# Mutating a minibinder against a molybdopterin synthase sulfur carrier subunit

The starting design was a helical, 94-residue minibinder modelled against the molybdopterin synthase sulfur carrier subunit from Gammaproteobacteria. All structures and binding outcomes here were computed, not measured.

Target sequence: MRKRAGKAETGVHKDNSITILFFAKLRDELGVAEYQMAVDDELQSISDVKERLVSQGVQWQNSLADSGVMCAVNQEMVADDAKVKSGDEVAFFPPVTGG

Starting binder sequence: PSPEELEEELAKEIEKYIESLSPEQKEEFKELREKLKKKHGPKGYIEVVEEIVKSPRLQKGFEKIKKLAPGDPKEFKIMFQGLLMEVVKELKSQ

Predicted starting complex, target first:
């Protein structure tokens, strides 16, 4: 079992990655609350993030293909064309507004 | 809860998160406040929160968030702040 180093890495993630969070029924359906995704030249937007997630299999496709799934970047709601960058926190969750 | 009780609950939730909003999000509130002052004139000062809590979209969304994230403060915060900012932007566009 890896010993915790003298210098803690709590809250630190790779410089070239984003952290993806899944809330509510998405978390339950996927069995995953948190997912790390490497950033590269082809990962520009939330649409790109969704494409990579759904490419992992039918369960991901079923949970994320619904046009009602909402997204926030760094706690601000965004559309699918919003840009992402290394260090961002991206949350996906079910629709909360009716309107 | 009565309509007055729901509005009071929402006002408390909004006040809870206002200090944690980004400078850009706080600017949205200031812009809404200025819009409401122009709409109601000099004698019609209105607290921006009083207008926001009356939004049917905010009230409905708040009830939905309570059902979706009933014990997870981080999920609740992110969902509520997102809903709140959408309502603020909606009110600004009216």
């Amino acid at each position: 079992m890896r010993k915790r180093a003298g210098k803690a890495e709590t809250g630190v993630h790779k410089d070239n990655s984003i952290t993806i969070l899944f809330f509510a029924k998405l978390r339950d359906e996927l069995g995953v609350a948190e997912y790390q995704m490497a950033v590269d030249d082809e990962l520009q937007s939330i649409s790109d993030v969704k494409e990579r997630l759904v490419s992992q299999g039918v369960q991901w496709q079923n949970s994320l293909a619904d046009s009602g799934v909402m997204c926030a970047v760094n706690q601000e709601m965004v559309a699918d064309d919003a840009k992402v960058k290394s260090g961002d926190e991206v949350a996906f969750f079910p629709p909360v507004t009716g309107g | 809860p009565s309509p007055e009780e729901l509005e009071e609950e929402l006002a408390k939730e909004i006040e809870k998160y206002i200090e944690s909003l980004s400078p850009e999000q706080k600017e949205e509130f200031k812009e809404l406040r200025e819009k409401l002052k122009k709409k109601h004139g000099p004698k019609g000062y209105i607290e921006v929160v009083e207008e926001i809590v009356k939004s049917p979209r905010l009230q409905k969304g708040f009830e939905k968030i309570k059902k979706l994230a009933p014990g997870d403060p981080k999920e609740f915060k992110i969902m509520f702040q997102g809903l709140l900012m959408e309502v603020v932007k909606e009110l600004k566009s009216q």

Binder helix 5 lay across the target's strands, with its Ile78 and Met79 against target Phe23. Binder Lys74 and Glu75 formed salt bridges with target Glu89 and Arg27, respectively, while helix 4 met the target's C-terminal tail around Val96 and Thr97.

## Lys64Leu and Glu86Gln

Binder Lys64, in helix 4, had rested on target Val96, and binder Glu86, in helix 5, on target Met77. The mutant was predicted to associate far less readily than the running best, which remained the starting design. No reliable pose emerged. Losing either charge could have been responsible.

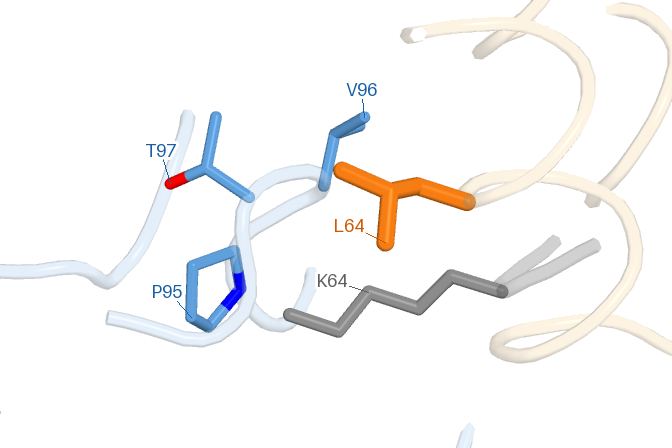
Lys64Leu near target Pro95, Val96 and Thr97, with the old side chain gray, the new one orange and target residues blue. In every panel, a dashed line is a polar contact in that particular model; the text goes by what most predictions agree on, which may be fewer bonds.

## Asp72Tyr, Glu75Met and Gly82Ala

Binder Glu75 had touched target Phe23, hydrogen-bonded to the Ala24 backbone and paired with Arg27. The binder's loop residue Asp72 had grazed that arginine, and its Gly82, in helix 5, target Met77. The predicted verdict was a greatly impaired binder, and it was dropped. Its placement was uncertain. Removing two acids near target Arg27 was a plausible cause, as was crowding from the alanine.

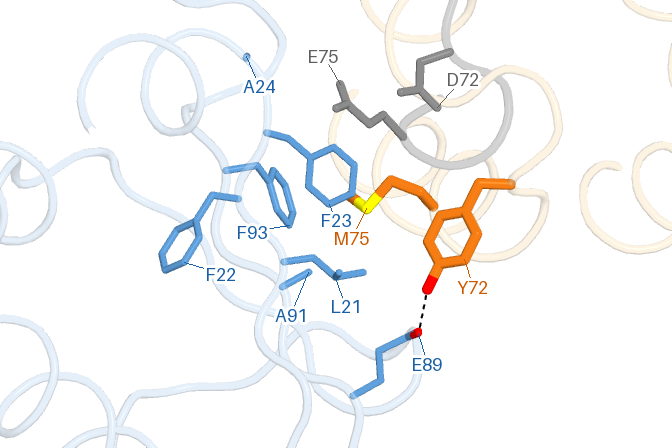
Glu75Met and Asp72Tyr, shown with target Leu21, Phe23, Ala24, Glu89 and Phe93.

## Leu68Glu and Lys89Glu

Binder Leu68, in helix 4, had lain against target Ala24 and Pro94, while binder Lys89, in helix 5, had brushed target Glu76. The pair was evaluated for its effect on binding, and the computed call was favorable. Both mutations were kept.

Binder Glu68 lightly touched target Arg27, and binder Glu89 had no lasting partner. The pose shifted: binder Lys64 bonded to the target's Val96 backbone, Ile78 reached target Phe93, Met79 reached target Ala24, and Glu86 left target Met77. Better charge matching or the new seating may have helped.

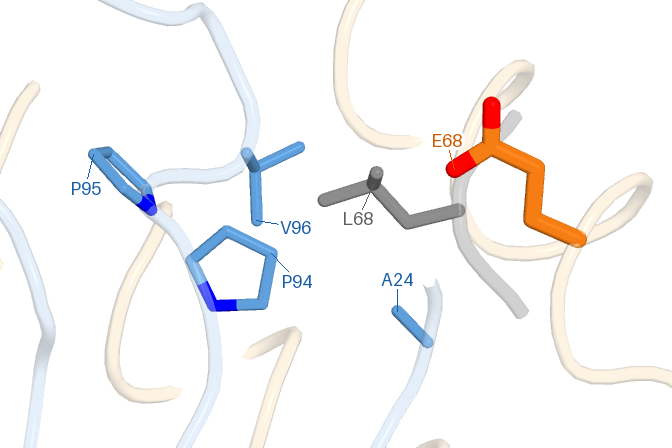
Leu68Glu beside target Ala24, Pro94, Pro95 and Val96.

## Arg57His, Leu83Ser and Glu86Leu

Binder Arg57, in helix 4, had hydrogen-bonded to target Thr97, and binder Leu83, in helix 5, had touched target Val96. Binder Glu86 by now lay on target Met70, bonding to Thr97 and the Val96 backbone. The mutant was predicted to associate much less readily than the running best and was discarded. It had no dependable pose, perhaps because every mutation disturbed a contact with the tail.

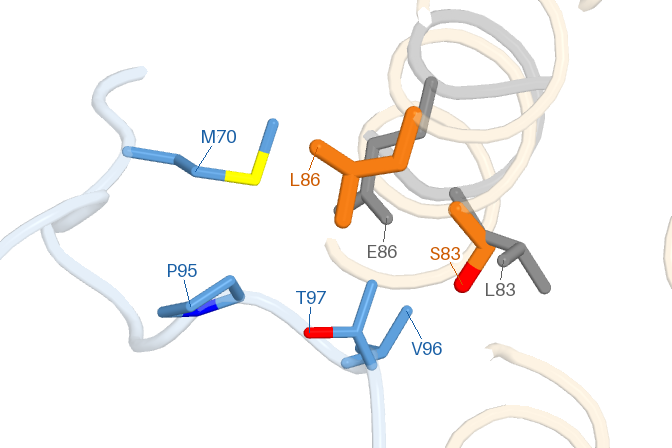
Glu86Leu and Leu83Ser with target Met70, Pro95, Val96 and Thr97.

## Glu86Asp

This mutation shortened the binder acid that had spanned target Met70, Val96 and Thr97. The modelled verdict was a roughly equivalent binder, so Glu86 stayed. Aspartate only skimmed target Met70 and Pro95 and lost the hydrogen bonds, suggesting that the charge mattered more than those particular bonds.

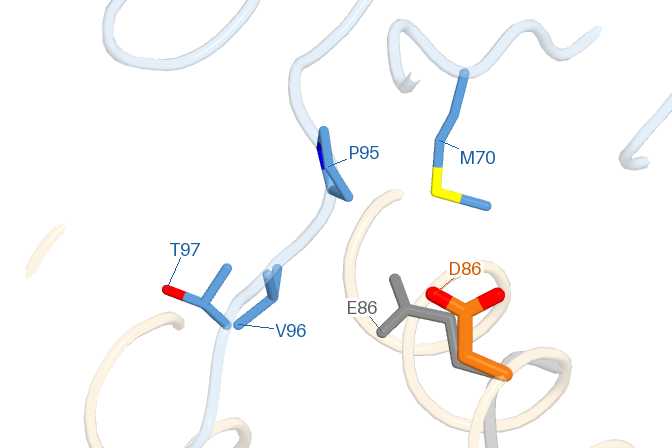
Glu86Asp beside target Met70, Pro95, Val96 and Thr97.

## Ile78Met, Gln81Glu and Gly82Pro

In helix 5, binder Ile78 had sat against target Phe23, Gln75 and Phe93. Binder Gln81 had bonded to the target's Gln75 backbone and touched Met77, while binder Gly82 had grazed target Met70, Met77 and Phe93. The computed call on binding was strongly unfavorable, and none was kept. No convincing complex formed. Proline probably disrupted the helix, although its effect was not isolated.

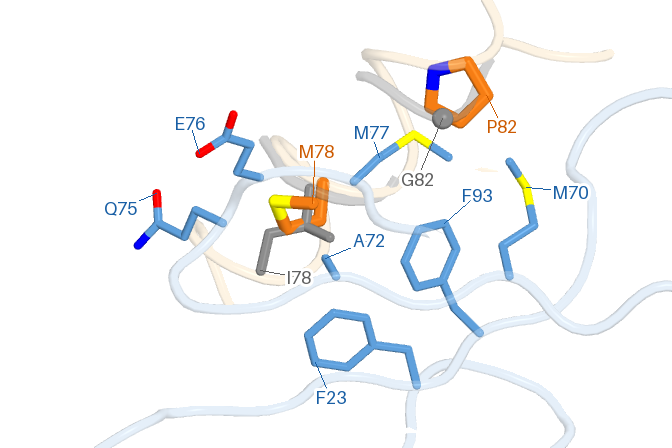
Ile78Met and Gly82Pro among target Phe23, Met70, Gln75, Met77 and Phe93.

## Lys77Ser and Gln81Trp

Both of these helix 5 residues had hydrogen-bonded to target Gln75, the glutamine to its backbone. The mutant was expected to associate less readily than the running best and was set aside. Serine made no stable contact, while tryptophan spread over target Gln75, Glu76 and Met77. The added packing apparently did not repay the lost hydrogen bonds.

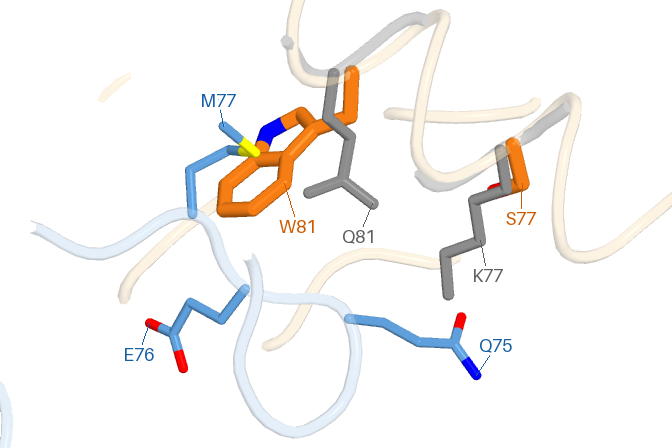
Gln81Trp and Lys77Ser with target Gln75, Glu76 and Met77.

## Met85Leu

Binder Met85, in helix 5, had leaned on target Met77. The predicted verdict was an improved binder, which became the running best. Leucine kept the same partner, so the contacts alone gave no explanation. Its lower flexibility may have made that packing less costly.

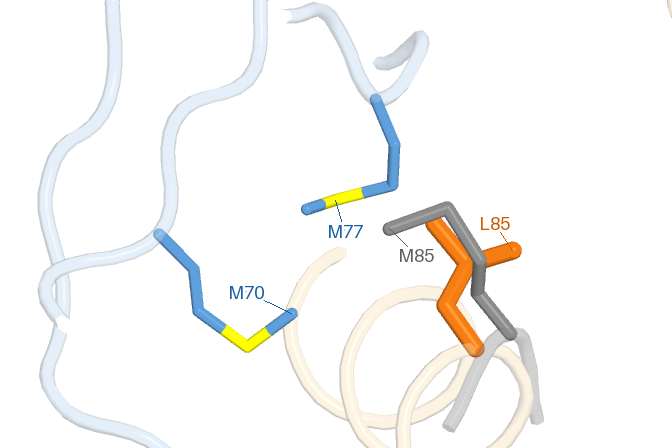
Met85Leu beside target Met70 and Met77.

## Lys37Glu, Ser55Asn, Arg57Leu and Leu58Met

Binder Arg57 had bonded to target Thr97 and touched Gly99. The binder's Lys37 (helix 2), Ser55 (a loop) and Leu58 (helix 4) had lacked persistent target contacts. The predicted effect on binding was favorable, and all four were carried forward.

Binder Leu57 only brushed target Thr97, against which binder Glu86 now also packed. The other new residues stayed off the interface. The arginine's bond thus seemed dispensable, but no single mutation could be credited.

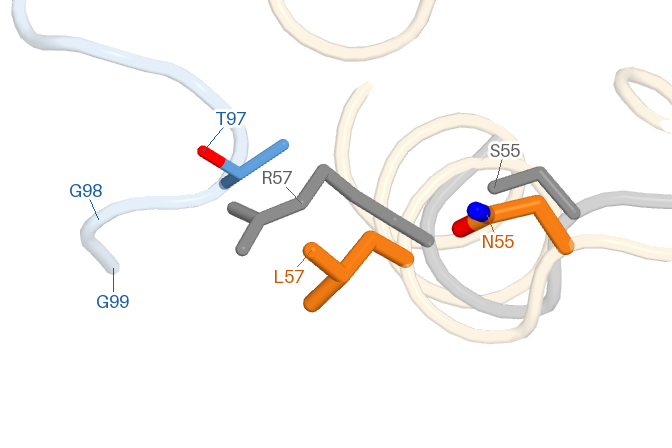
Arg57Leu and Ser55Asn with target Thr97, Gly98 and Gly99.

## Gln25Asn, Lys74Arg, Glu75Trp and Met79Glu

Binder Gln25, in helix 2, had grazed target Glu76. Binder Lys74 and Glu75 had held the salt bridges to target Glu89 and Arg27, and binder Met79 had covered target Phe23, Ala24 and Phe93. The mutant was predicted to associate far less readily than the running best and was dropped. It could not be placed reliably. Likely causes included losing the bridge to Arg27 and pushing a charge onto an aromatic patch.

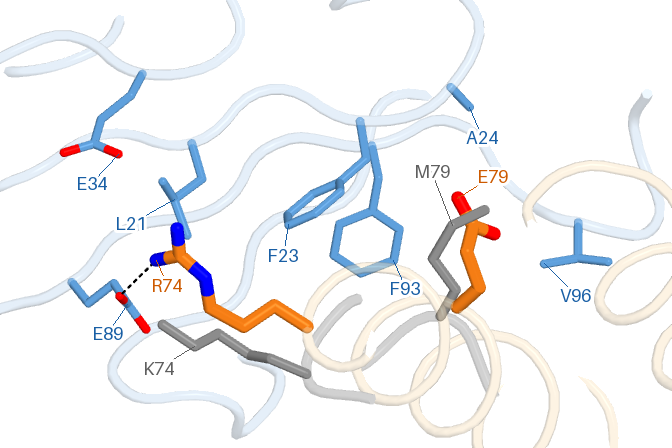
Met79Glu and Lys74Arg with target Phe23, Ala24, Glu89, Phe93 and Val96.

## Met79Ile

Here binder Met79, which had contacted target Phe23, Ala24 and Phe93, changed alone. The computed verdict was an impaired binder, so methionine stayed. Isoleucine retained the aromatic partners but lost Ala24, suggesting that the site rewarded a long, unbranched side chain as well as hydrophobicity.

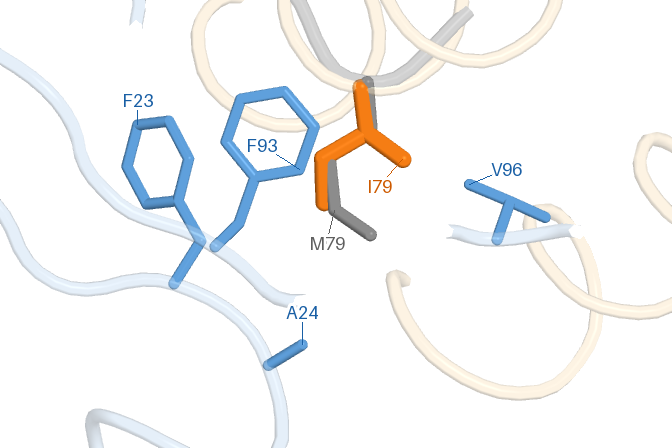
Met79Ile among target Phe23, Ala24, Phe93 and Val96.

## Lys77Phe and Ile78Leu

Binder Lys77 by now only skimmed target Gln75, while binder Ile78 sat against target Phe23, Gln75 and Phe93. Evaluated for binding, the pair drew an unfavorable prediction and was not kept.

Phenylalanine still only skimmed Gln75, and leucine added target Ala72. However, binder Lys74, Met79 and Glu86 lost their packing against target Gln75, Phe23 and Met70, respectively. The changed shapes may have unsettled helix 5 along its length.

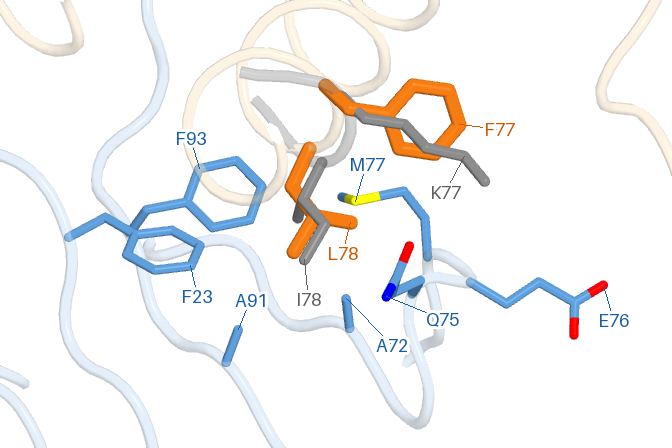
Ile78Leu and Lys77Phe with target Phe23, Ala72, Gln75 and Phe93.

## Ile65Leu, Gly82Ser, Leu85Val and Glu86Asp

Binder Ile65, in helix 4, had touched target Val96, and binder Leu85 target Met77. Binder Gly82 had lightly met target Met70, Met77 and Phe93, while binder Glu86 held Met70 and the tail. The mutant was predicted to associate less readily than the running best and was discarded.

Binder Leu65 and Val85 fell out of contact, Ser82 pressed on target Met77 and Phe93, and Asp86 kept only a bond to target Thr97. Binder Lys64 and Gln81 lost their bonds to the target backbone. Since aspartate had been tolerated earlier, the other mutations seemed likelier causes.

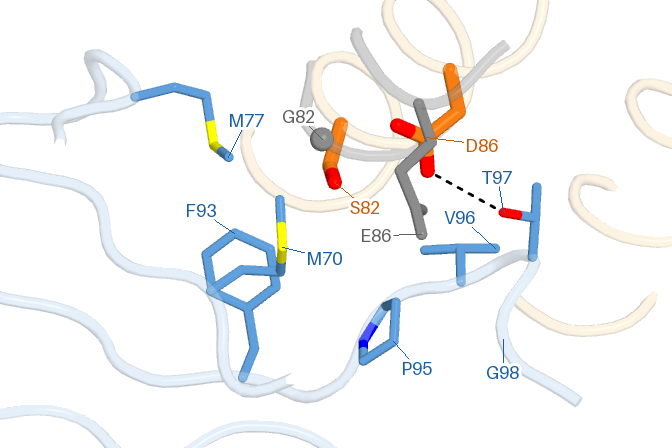
Glu86Asp and Gly82Ser with target Met70, Met77, Phe93, Val96 and Thr97.

## Glu86Met

Binder Glu86 had lain against target Met70, Pro95 and Thr97, bonding to the Val96 and Thr97 backbone and the Thr97 side chain. The predicted verdict was a severely impaired binder, and glutamate stayed.

Methionine touched Met70 and Thr97 without hydrogen bonds, and binder Lys64 switched its backbone bond from target Val96 to Pro95. Set beside the neutral aspartate result, this suggested that packing could not replace an acidic group here.

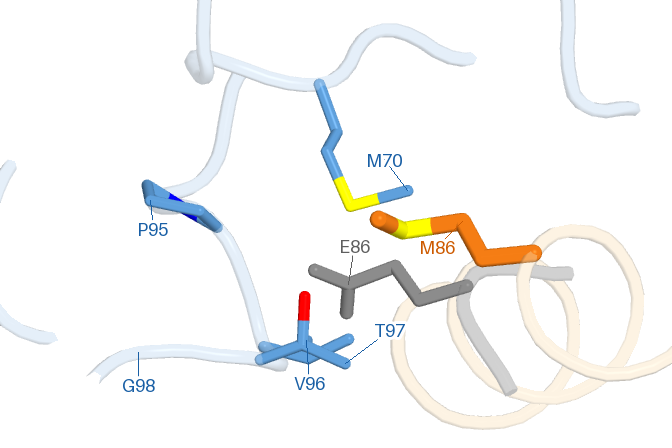
Glu86Met beside target Met70 and Pro95 through Gly98.

## Glu75Arg, Lys77Glu and Glu86Asp

Binder Glu75 had engaged target Phe23, Ala24 and Arg27, binder Lys77 had brushed target Gln75, and binder Glu86 had held the tail. The computed call on binding was strongly unfavorable, leaving the running best unchanged. No trustworthy pose resulted. Repulsion between binder Arg75 and target Arg27 was a likely cause, though the other charge reversal could have contributed.

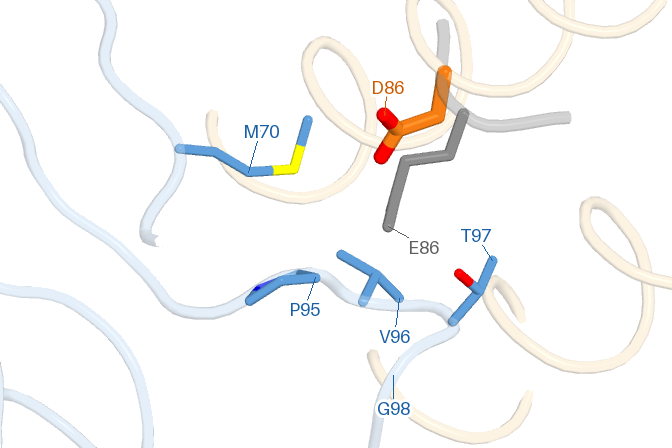
Glu86Asp, with the mutant laid onto the earlier design's pose, near target Met70 and Pro95 through Gly98.

## Tyr17Thr, Ile46Glu and Lys92Leu

These binder residues, in helices 1, 3 and 5 respectively, had made no sustained contact with the target. The mutant was predicted to associate more readily than the running best and replaced it. The new residues also stayed clear, but binder Ser22 gained backbone and side-chain hydrogen bonds to target Glu76. A small adjustment of the binder's fold may have brought that loop closer.

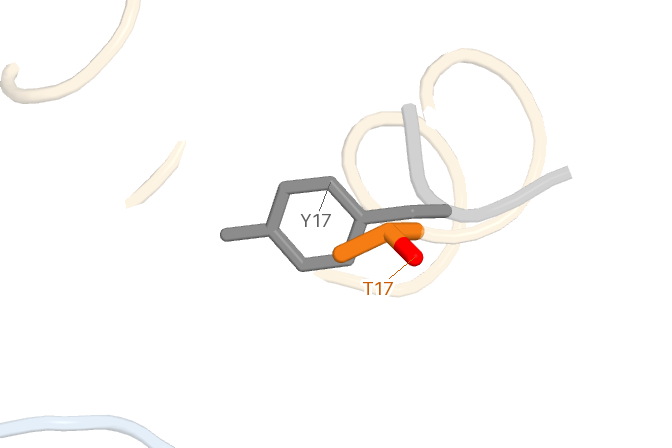
Tyr17Thr, with no target residue near enough to be drawn.

## The final design and what the target favored

That last mutant was the overall best, predicted to bind far better than the start. It carried Tyr17Thr, Lys37Glu, Ile46Glu, Ser55Asn, Arg57Leu, Leu58Met, Leu68Glu, Met85Leu, Lys89Glu and Lys92Leu, and its interface was modelled with confidence.

Final binder sequence: PSPEELEEELAKEIEKTIESLSPEQKEEFKELREKLEKKHGPKGYEEVVEEIVKNPLMQKGFEKIKKEAPGDPKEFKIMFQGLLLEVVEELLSQ

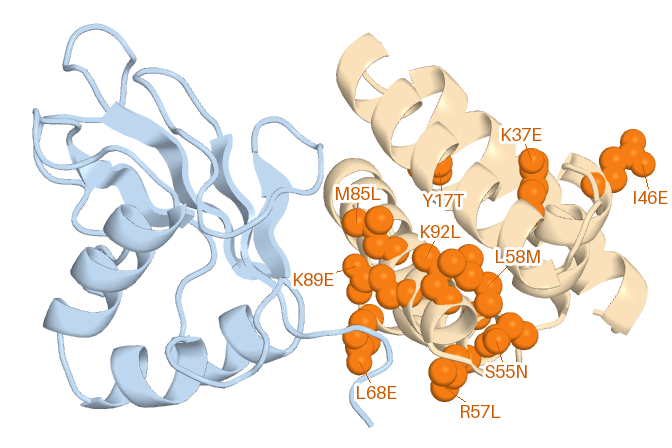
The whole final complex, with the target pale blue, the binder pale orange and side chains that differ from the start as orange spheres.

The predictions favored an intact helix 5 with a closely fitted hydrophobic face: binder Ile78 and a long Met79 over target Phe23 and Phe93, a small Gly82, and Leu85 on target Met77. Polar residues framed that face, with binder Lys74 opposite target Glu89, Glu75 opposite target Arg27, and Lys77 and Gln81 bonding to target Gln75. The target's tail was best met by an acid at binder position 86, supported by binder Lys64, Ile65 and Leu83 around target Val96. Binder Ser22 added hydrogen bonds to target Glu76.

Single mutations argued against methionine at binder position 86 and isoleucine at 79. Less directly, the combined mutants argued against removing or reversing the charge at 75, burying an acid at 79, placing proline at 82, or trading the hydrogen bonds at 77 and 81 for bulk.